User: The target is a helix-turn-helix conjugative transposon-like domain-containing protein from Halobacillus.

Target sequence: MENKLYDLLLRAKENDEQAKAEVIQRFEPKIKKLSSTLPQWERDDLEQELRIQLVHSIEKFNVDHLVAFWKYYEEQ

Starting antibody Fv, numbered sequentially along each chain: VH: QVQLVESGAEVKKPGSSVKVSCKASGGAFSLIAISWVRQAPGQGPEWMGGINLIFDAIKYAPKFQGRVTITADDFAGTVYMELSSLRSEDTAMYYCAKVSPFPPLNQMDVWGKGTTVTVSS VL: QSVLTQPPSVSAAPGQKVTISCSGSSSNIGSDYVSWYQQLPGTAPKLLIYDDDERPSGIPDRFSGSKSGTSATLGITGLQTGDEADYYCGTGDLSRPFIPVFGGGTKLTVL

This is the structural model for those sequences.
Amino acid sequence: MENKLYDLLLRAKENDEQAKAEVIQRFEPKIKKLSSTLPQWERDDLEQELRIQLVHSIEKFNVDHLVAFWKYYEEQ
Amino acid sequence: QVQLVESGAEVKKPGSSVKVSCKASGGAFSLIAISWVRQAPGQGPEWMGGINLIFDAIKYAPKFQGRVTITADDFAGTVYMELSSLRSEDTAMYYCAKVSPFPPLNQMDVWGKGTTVTVSS
Amino acid sequence: QSVLTQPPSVSAAPGQKVTISCSGSSSNIGSDYVSWYQQLPGTAPKLLIYDDDERPSGIPDRFSGSKSGTSATLGITGLQTGDEADYYCGTGDLSRPFIPVFGGGTKLTVL
């Protein structure tokens, strides 16, 4: 289980597009929940900004920090 | 630019609780994370806990686990920190600070002015 | 007591250069980005350096940050009397687990 998260994040960090899509997909319910407080015409811009920030964090930080972040998120 | 304002200074007796508010304005409240940091006289900052409002996620430093509670009121745009079972060692300046809700979760780019909590008998 | 170690004080004359060190470990400085904070007397801390060596808007380029291994350094050139403050380093620490940690601070005196 934890080896699969580590491998997913490592692949996403190395620009594997399928891995990036899977990370984003796991966050989609939260992204949609956050945008639902905005008028419909503003939602797309917020959702895209959140996806960009998520991908940027993956590219910027080492896998151990990303794993710690992801476990923290999933425990909530 | 987000601005943070803590509630006013408090003087408390040992064994009581304090609840400090942190009102955030000038930005989208649900898109930030807030950390609580205290600083005793002559000491460095000490992270107590934080709330990531994007993920509804709360984390406490092990030292404060069981005594600190962090909550948020989205309508009021306000985060609260409650510290219970106060002791004289809890006398400090208490700050709220904004952090990125994505890693790194530890770069505090906006700080409130701070509020003093004094614990004396 | 502080997870990150800083010298308690440094001093230098106006116009001079000073460096402030921050010593940590592989679980913090060695694995996460370092930030630096300036705390002027009677005020809240202010972010001075982030991402090891980046300056927020409004911070002059005479403030610089660097990192090597498990140590980080804040450099200040062209010292001014208004730079007299406490300076703190900060980073995340995976071993605690994954919480922010700070140095104990360095008091800069400009003489």
């Amino acid at each position: 289980m934890e080896n699969k998260l580590y491998d997913l994040l490592l692949r996403a960090k190395e620009n594997d597009e399928q891995a990036k899509a899977e990370v984003i997909q796991r966050f989609e319910p939260k992204i949609k929940k956050l945008s639902s407080t905005l008028p419909q015409w503003e939602r797309d811009d917020l959702e895209q900004e959140l996806r960009i920030q998520l991908v940027h964090s993956i590219e910027k930080f080492n896998v151990d920090h990303l794993v710690a972040f992801w476990k923290y998120y999933e425990e909530q | 630019q987000v601005q943070l304002v803590e509630s006013g200074a408090e003087v408390k007796k040992p064994g009581s609780s304090v609840k400090v508010s942190c009102k955030a304005s000038g930005g989208a409240f649900s898109l930030i994370a807030i950390s609580w940091v205290r600083q005793a006289p002559g000491q460095g900052p000490e992270w107590m806990g934080g709330i990531n409002l994007i993920f509804d996620a709360i984390k406490y430093a092990p030292k404060f686990q069981g005594r600190v509670t962090i909550t948020a009121d989205d309508f009021a745009g306000t985060v609260y920190m409650e510290l219970s079972s106060l002791r004289s060692e809890d006398t400090a300046m208490y700050y709220c600070a904004k952090v990125s809700p994505f890693p790194p979760l530890n770069q505090m780019d906006v700080w409130g002015k701070g509020t003093t909590v004094t614990v004396s008998s | 007591q502080s997870v990150l170690t800083q010298p308690p004080s440094v001093s230098a004359a106006p116009g001079q250069k000073v460096t402030i060190s921050c010593s940590g470990s592989s679980s913090n400085i060695g694995s996460d980005y370092v930030s630096w904070y300036q705390q002027l007397p009677g005020t809240a801390p202010k972010l001075l350096i982030y991402d090891d060596d980046e300056r927020p808007s409004g911070i002059p380029d005479r403030f610089s940050g660097s990192k090597s291994g498990t140590s980080a350094t804040l450099g200040i050139t062209g010292l001014q009397t208004g730079d007299e403050a406490d300076y703190y380093c900060g980073t995340g620490d995976l071993s605690r687990p994954f919480i922010p940690v700070f140095g104990g601070g360095t008091k800069l005196t400009v003489l």

Model: All structures and binding effects here are computed predictions, not laboratory measurements.

User: Is heavy-chain I54E+P103L+L105Y predicted to bind more tightly or loosely than the start?

Model: More loosely, so the start remains the reference. In CDR-H2, I54 rests against target L34. In CDR-H3, P103 and L105 meet target F69, and P103 also touches target F61 and hydrogen-bonds through its backbone to target S57. The variant has no reliable pose, but placing a charge beside leucine and enlarging two contact residues could each hurt.

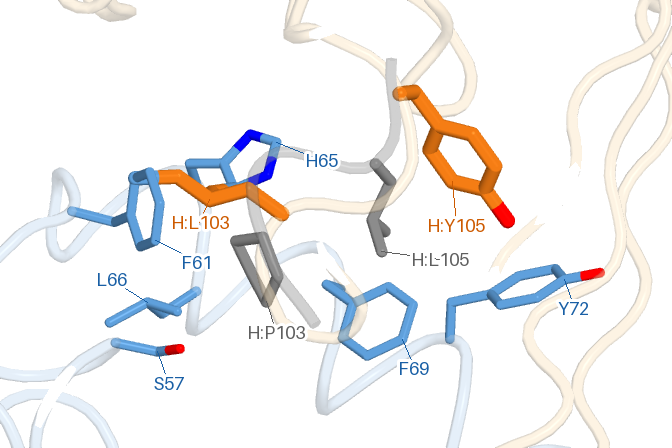
Heavy-chain P103L+L105Y near target S57, F61 and F69, with old side chains gray, new ones orange and target residues blue. The close-ups each come from a single predicted structure, whose polar contacts are dashed; only those that persist from model to model count as bonds in the text.

User: In the model, does heavy-chain P101A with light-chain L94R tighten or loosen the complex?

Model: It loosens it, leaving the pose uncertain. Heavy-chain P101 only grazes target F69, though its ring may stiffen CDR-H3. Light-chain L94, in CDR-L3, lies against target D64 and H65. Arginine could in principle pair with that aspartate, but no benefit emerges.

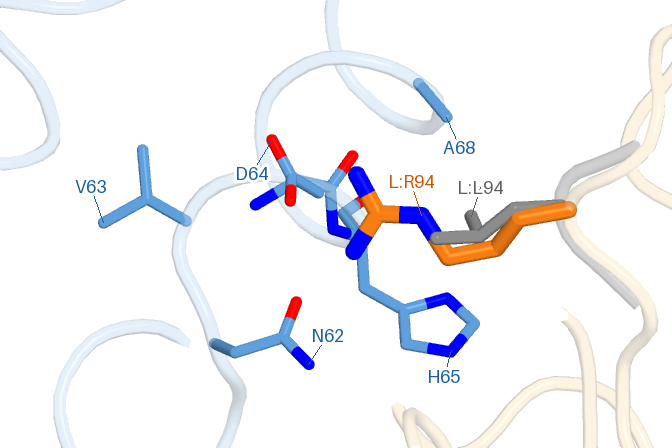
Light-chain L94R, overlaid on the earlier pose, near target D64 and H65.

User: Is heavy-chain P104M with light-chain L94H predicted to be deleterious?

Model: Yes, and the model cannot place the variant dependably. Heavy-chain P104 sits against target F61, and flexible methionine may suit that aromatic ring less well than compact proline. Histidine also makes the light-chain contact with target D64 and H65 more polar.

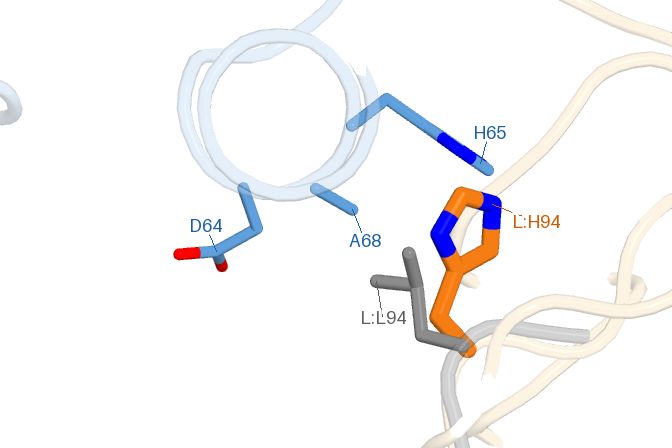
Light-chain L94H, overlaid on the earlier pose, near target D64, H65 and A68.

User: Would I regret ordering heavy-chain A57N with light-chain D32V+F98Q?

Model: Probably; predicted binding gets worse. Heavy-chain A57 nestles against target Y72 and Q76, with a backbone hydrogen bond to the tyrosine. Both light-chain residues touch target H65, and F98 also covers target A68. No trustworthy pose results, but trading small or aromatic contacts for polar amides is a plausible cost.

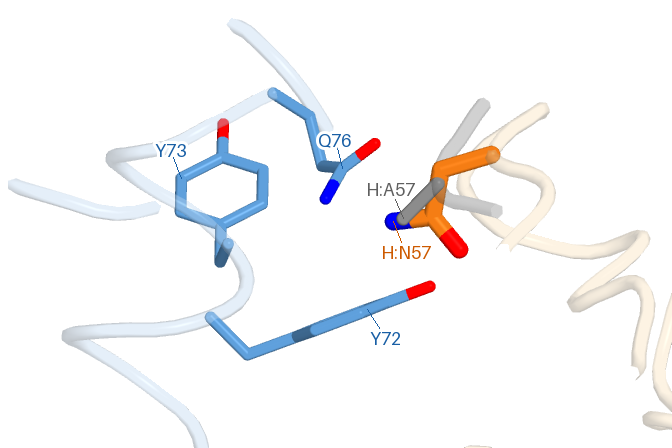
Heavy-chain A57N near target Y72, Y73 and Q76.

User: Quick check on heavy-chain S30Y with light-chain S95N: gain, loss or wash?

Model: A predicted gain, making this the reference. In CDR-H1, Y30 brushes target L34 as serine did, and now T37 too. Light-chain position 95 makes no lasting contact either way. Heavy-chain L31 and F102 pick up target L50 and F69 respectively, and light-chain D32 reaches target F61. This added packing may outweigh the loss of heavy-chain D56's salt bridges to target K30 and K33.

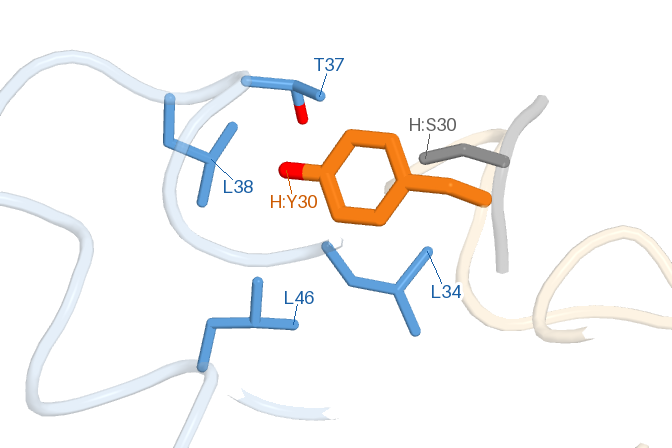
Heavy-chain S30Y near target L34, T37 and L38.

User: Is heavy-chain P101T with light-chain D51Q+L94I+F98Y a tighter or looser binder?

Model: Looser in the prediction, with no settled pose. Glutamine cannot keep the salt bridge from light-chain D51, in CDR-L2, to target K60. Light-chain F98 gains a hydroxyl beside nonpolar target A68 and F69, while the other substitutions alter a loop proline and the contact with target D64 and H65. Their effects cannot be separated.

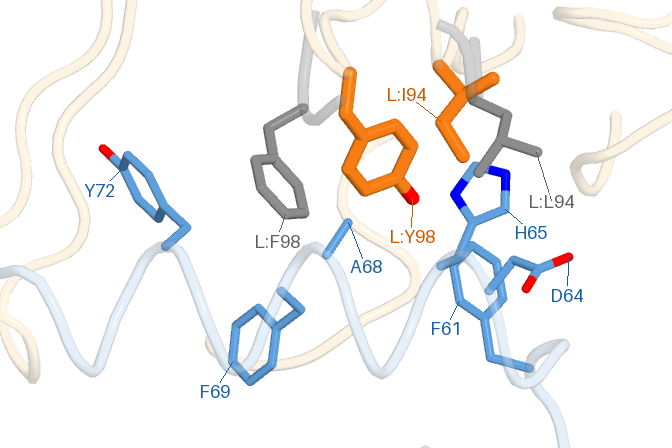
Light-chain F98Y+L94I, overlaid on the earlier pose, near target H65, A68 and F69.

User: Does light-chain S31N+D32N tighten or loosen the modelled complex?

Model: It loosens it. In CDR-L1, S31 hydrogen-bonds through its backbone to target N62 and H65, while D32 leans on target F61 and H65. Asparagine could keep backbone bonds, and with the new pose unresolved, the contacts do not explain the loss.

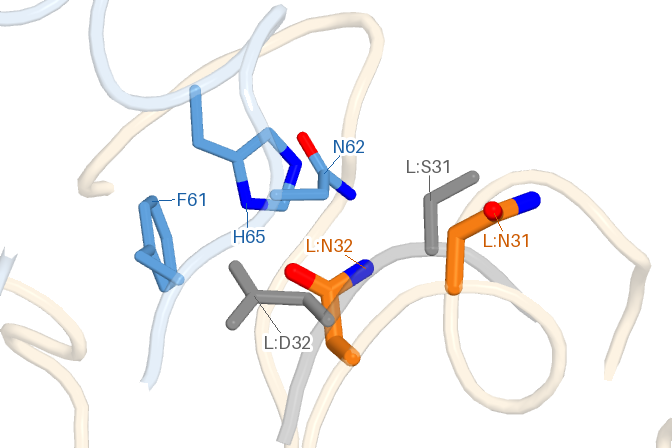
Light-chain S31N+D32N near target F61, N62 and H65.

User: Is heavy-chain A28T+I34F+P103D deleterious?

Model: No; it brings a large predicted advantage and becomes the reference. Heavy-chain positions 28 and 34 stay off the target. D103 keeps proline's contact with target F61 but loses S57 and F69. The binder shifts: heavy-chain I32 meets target L34, heavy-chain K59 meets target Y73, and heavy-chain D56 regains target K33, while heavy-chain L31 leaves target L46 and L50. The benefit may come from this reseating, with no single substitution isolated.

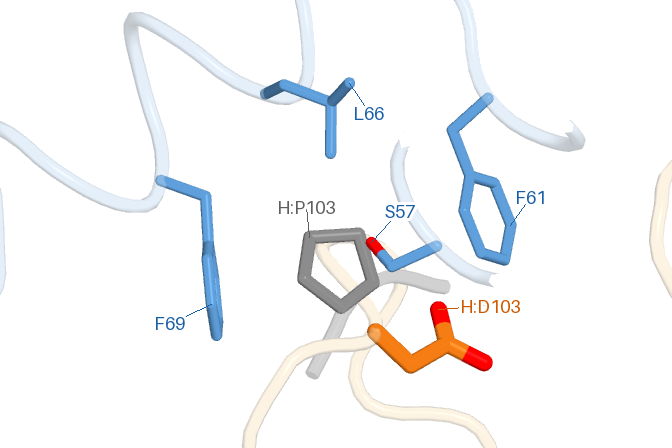
Heavy-chain P103D near target S57, F61 and F69.

User: Would I regret ordering heavy-chain Y30S+D103P?

Model: Probably; predicted binding gets much worse. Y30 now rests on target L38, whereas serine merely skims target L34 and T37. Proline recovers its old contacts, but the pose moves, separating heavy-chain I32, I54 and K59 from target L34, L50 and Y73 respectively. Heavy-chain T28 and F34 are still present, so Y30, D103 or both appear to support the better arrangement.

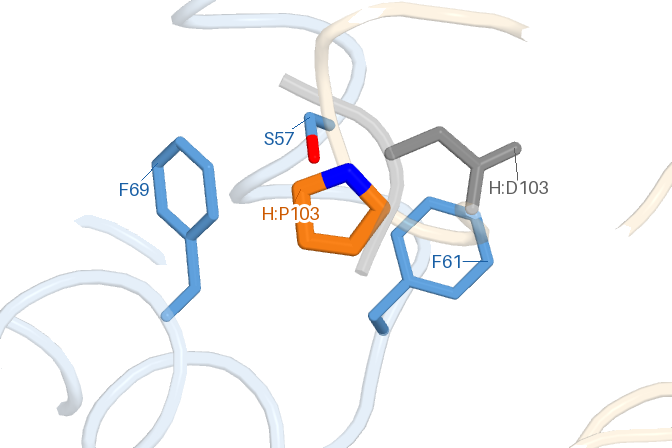
Heavy-chain D103P near target S57, F61 and F69.

User: Heavy-chain Y30R+D56Y: gain, loss or wash?

Model: A predicted loss. Arginine lies against target L34 instead of L38. Tyrosine gives up aspartate's salt bridge to target K33 and hardly reaches target Q76. The binder moves and sheds the same packing as in the previous step, consistent with heavy-chain Y30 helping to hold it in place.

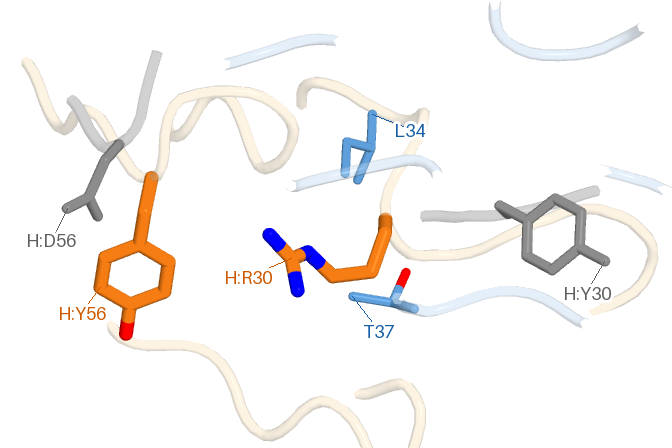
Heavy-chain Y30R+D56Y near target L34 and T37, with the old binder overlaid on the new pose.

User: Is heavy-chain N52Q+F55L+D56L with light-chain F98A tighter or looser?

Model: Far looser by prediction, with no credible pose. Heavy-chain F55 fills a largely aromatic patch including target F27, F69, W70 and Y73, and light-chain F98 covers target F69 and Y72. Shrinking both probably leaves gaps. The salt bridge to target K33 also goes, and heavy-chain N52 lengthens beside target Y73.

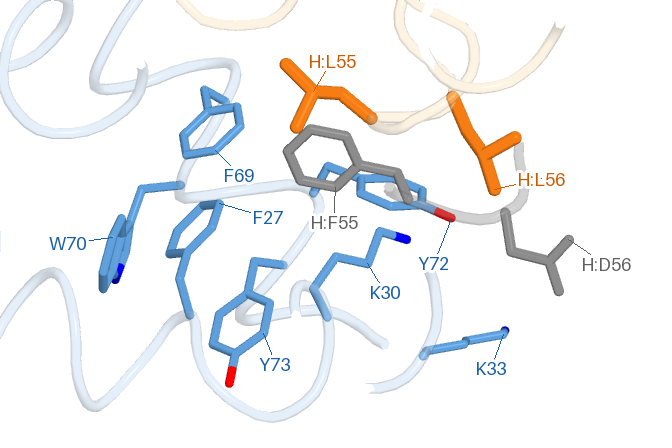
Heavy-chain F55L+D56L near target F27, K33, W70 and Y73.

User: In the model, does heavy-chain T28A+L53H+D103P+L105P tighten or loosen the complex?

Model: It loosens it. Position 28 remains out of contact, and 53 still just grazes target L34. D103 and L105 both touch target F61; as prolines, the first moves to target F69 and the second disengages. The pose shifts, and heavy-chain I32 and K59 again lose their partners. Both reversions to P103 fare worse, though neither is made alone.

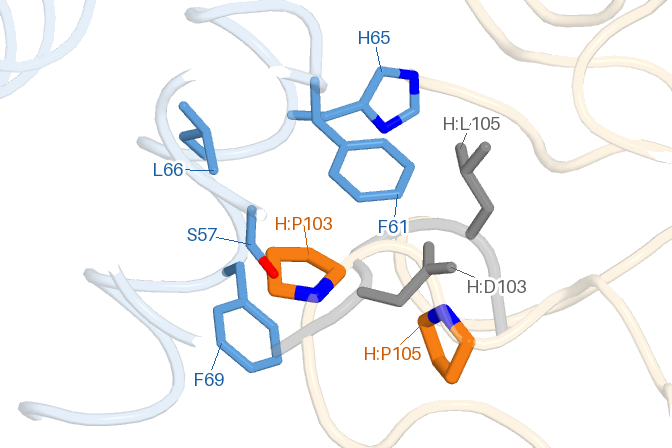
Heavy-chain D103P+L105P near target S57, F61 and F69.

User: Is light-chain D32S+P100E deleterious?

Model: No, it is predicted to help and becomes the reference. Serine drops aspartate's faint contact with target H65, and position 100 touches the target in neither form. Heavy-chain D103 gains a hydrogen bond to target S57, so the benefit may be indirect.

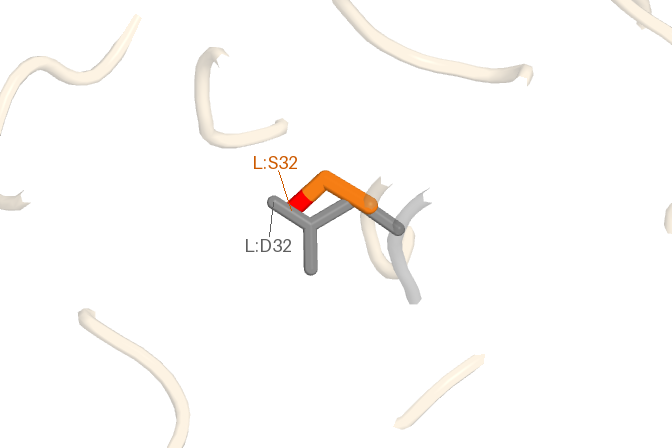
Light-chain D32S, with the old binder overlaid on the new pose and no target residue close enough to draw.

User: Would I regret ordering heavy-chain L31N+A57T+N106P?

Model: No, predicted binding improves, and this is the new reference. T57 touches target Y73 as alanine did, positions 31 and 106 make no persistent contact, and heavy-chain L105 loses target F61. The contacts do not explain the gain; proline might steady CDR-H3.

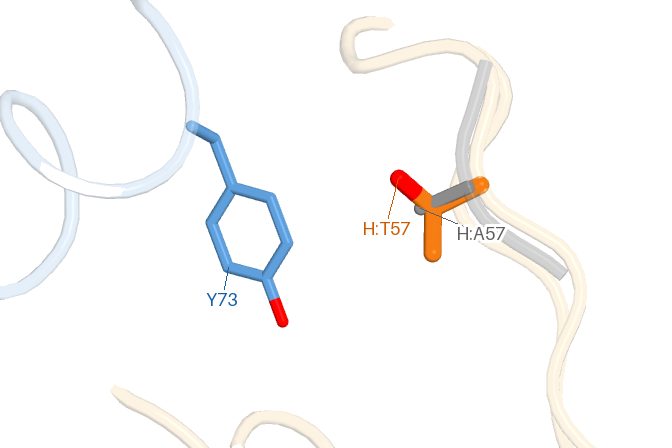
Heavy-chain A57T beside target Y73.

User: Heavy-chain S100L+M108A with light-chain Y33G+G92S: gain, loss or wash?

Model: A predicted gain, so these carry forward. Heavy-chain L100 brushes target K60 as well as Q53, which serine already grazed. Light-chain G33 retains only a trace of tyrosine's contact with target H65, and the other two positions stay off the target. Heavy-chain I32 loses target L50. Nothing here clearly accounts for the improvement, though removing bulk may let the loops settle.

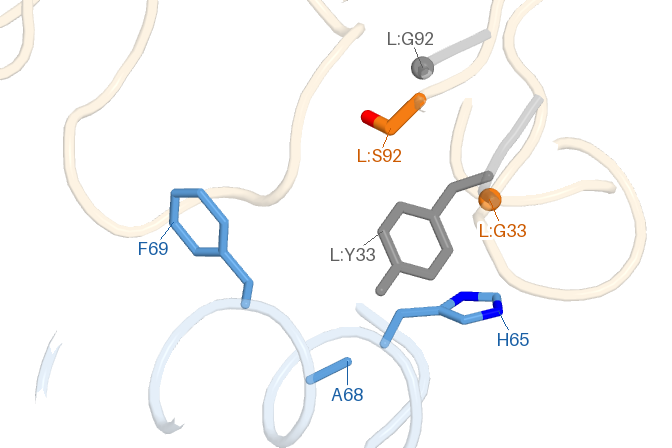
Light-chain Y33G+G92S near target H65, A68 and F69.

User: Which design comes out best, and what does this target want?

Model: The last reference is best, with a confidently modelled interface and far better predicted binding than the start: VH: QVQLVESGAEVKKPGSSVKVSCKASGGTFYNIAFSWVRQAPGQGPEWMGGINLIFDTIKYAPKFQGRVTITADDFAGTVYMELSSLRSEDTAMYYCAKVLPFDPLPQADVWGKGTTVTVSS VL: QSVLTQPPSVSAAPGQKVTISCSGSSSNIGSSGVSWYQQLPGTAPKLLIYDDDERPSGIPDRFSGSKSGTSATLGITGLQTGDEADYYCGTSDLNRPFIEVFGGGTKLTVL

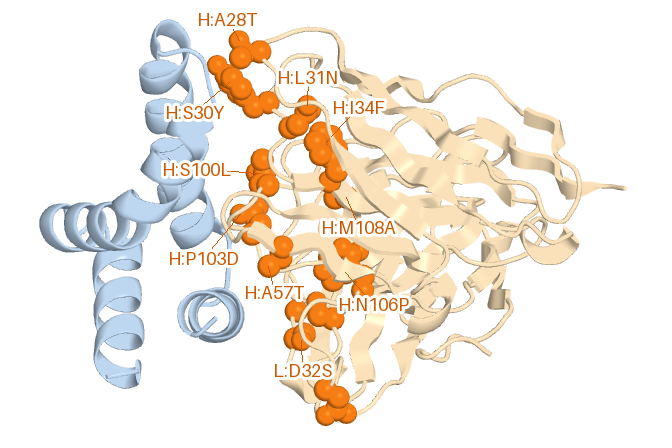
The final complex, target pale blue and binder pale orange, with side chains that differ from the start as orange spheres.

The predictions favor aromatic and other nonpolar side chains against the target's helices. Heavy-chain F55 meets target F27, F69 and Y73; heavy-chain F102 meets target F27, L50, L54 and W70; and light-chain F98 meets target F69, Y72 and Y73. Heavy-chain I32 and I54 cover target L34, while heavy-chain Y30 and framework F75 cover target L38.

Around target F61, they favor compact packing from heavy-chain P104, flanked by acidic side chains. Heavy-chain D103 hydrogen-bonds to target S57 and forms a salt bridge with target K60, while light-chain D51 hydrogen-bonds to target H65 and the backbone of target N62.

They disfavor combinations that restore heavy-chain P103, replace heavy-chain Y30, I54, F55 or P104, or alter light-chain D51, L94 or F98. Since every step combines substitutions, these warnings are less certain for any one position.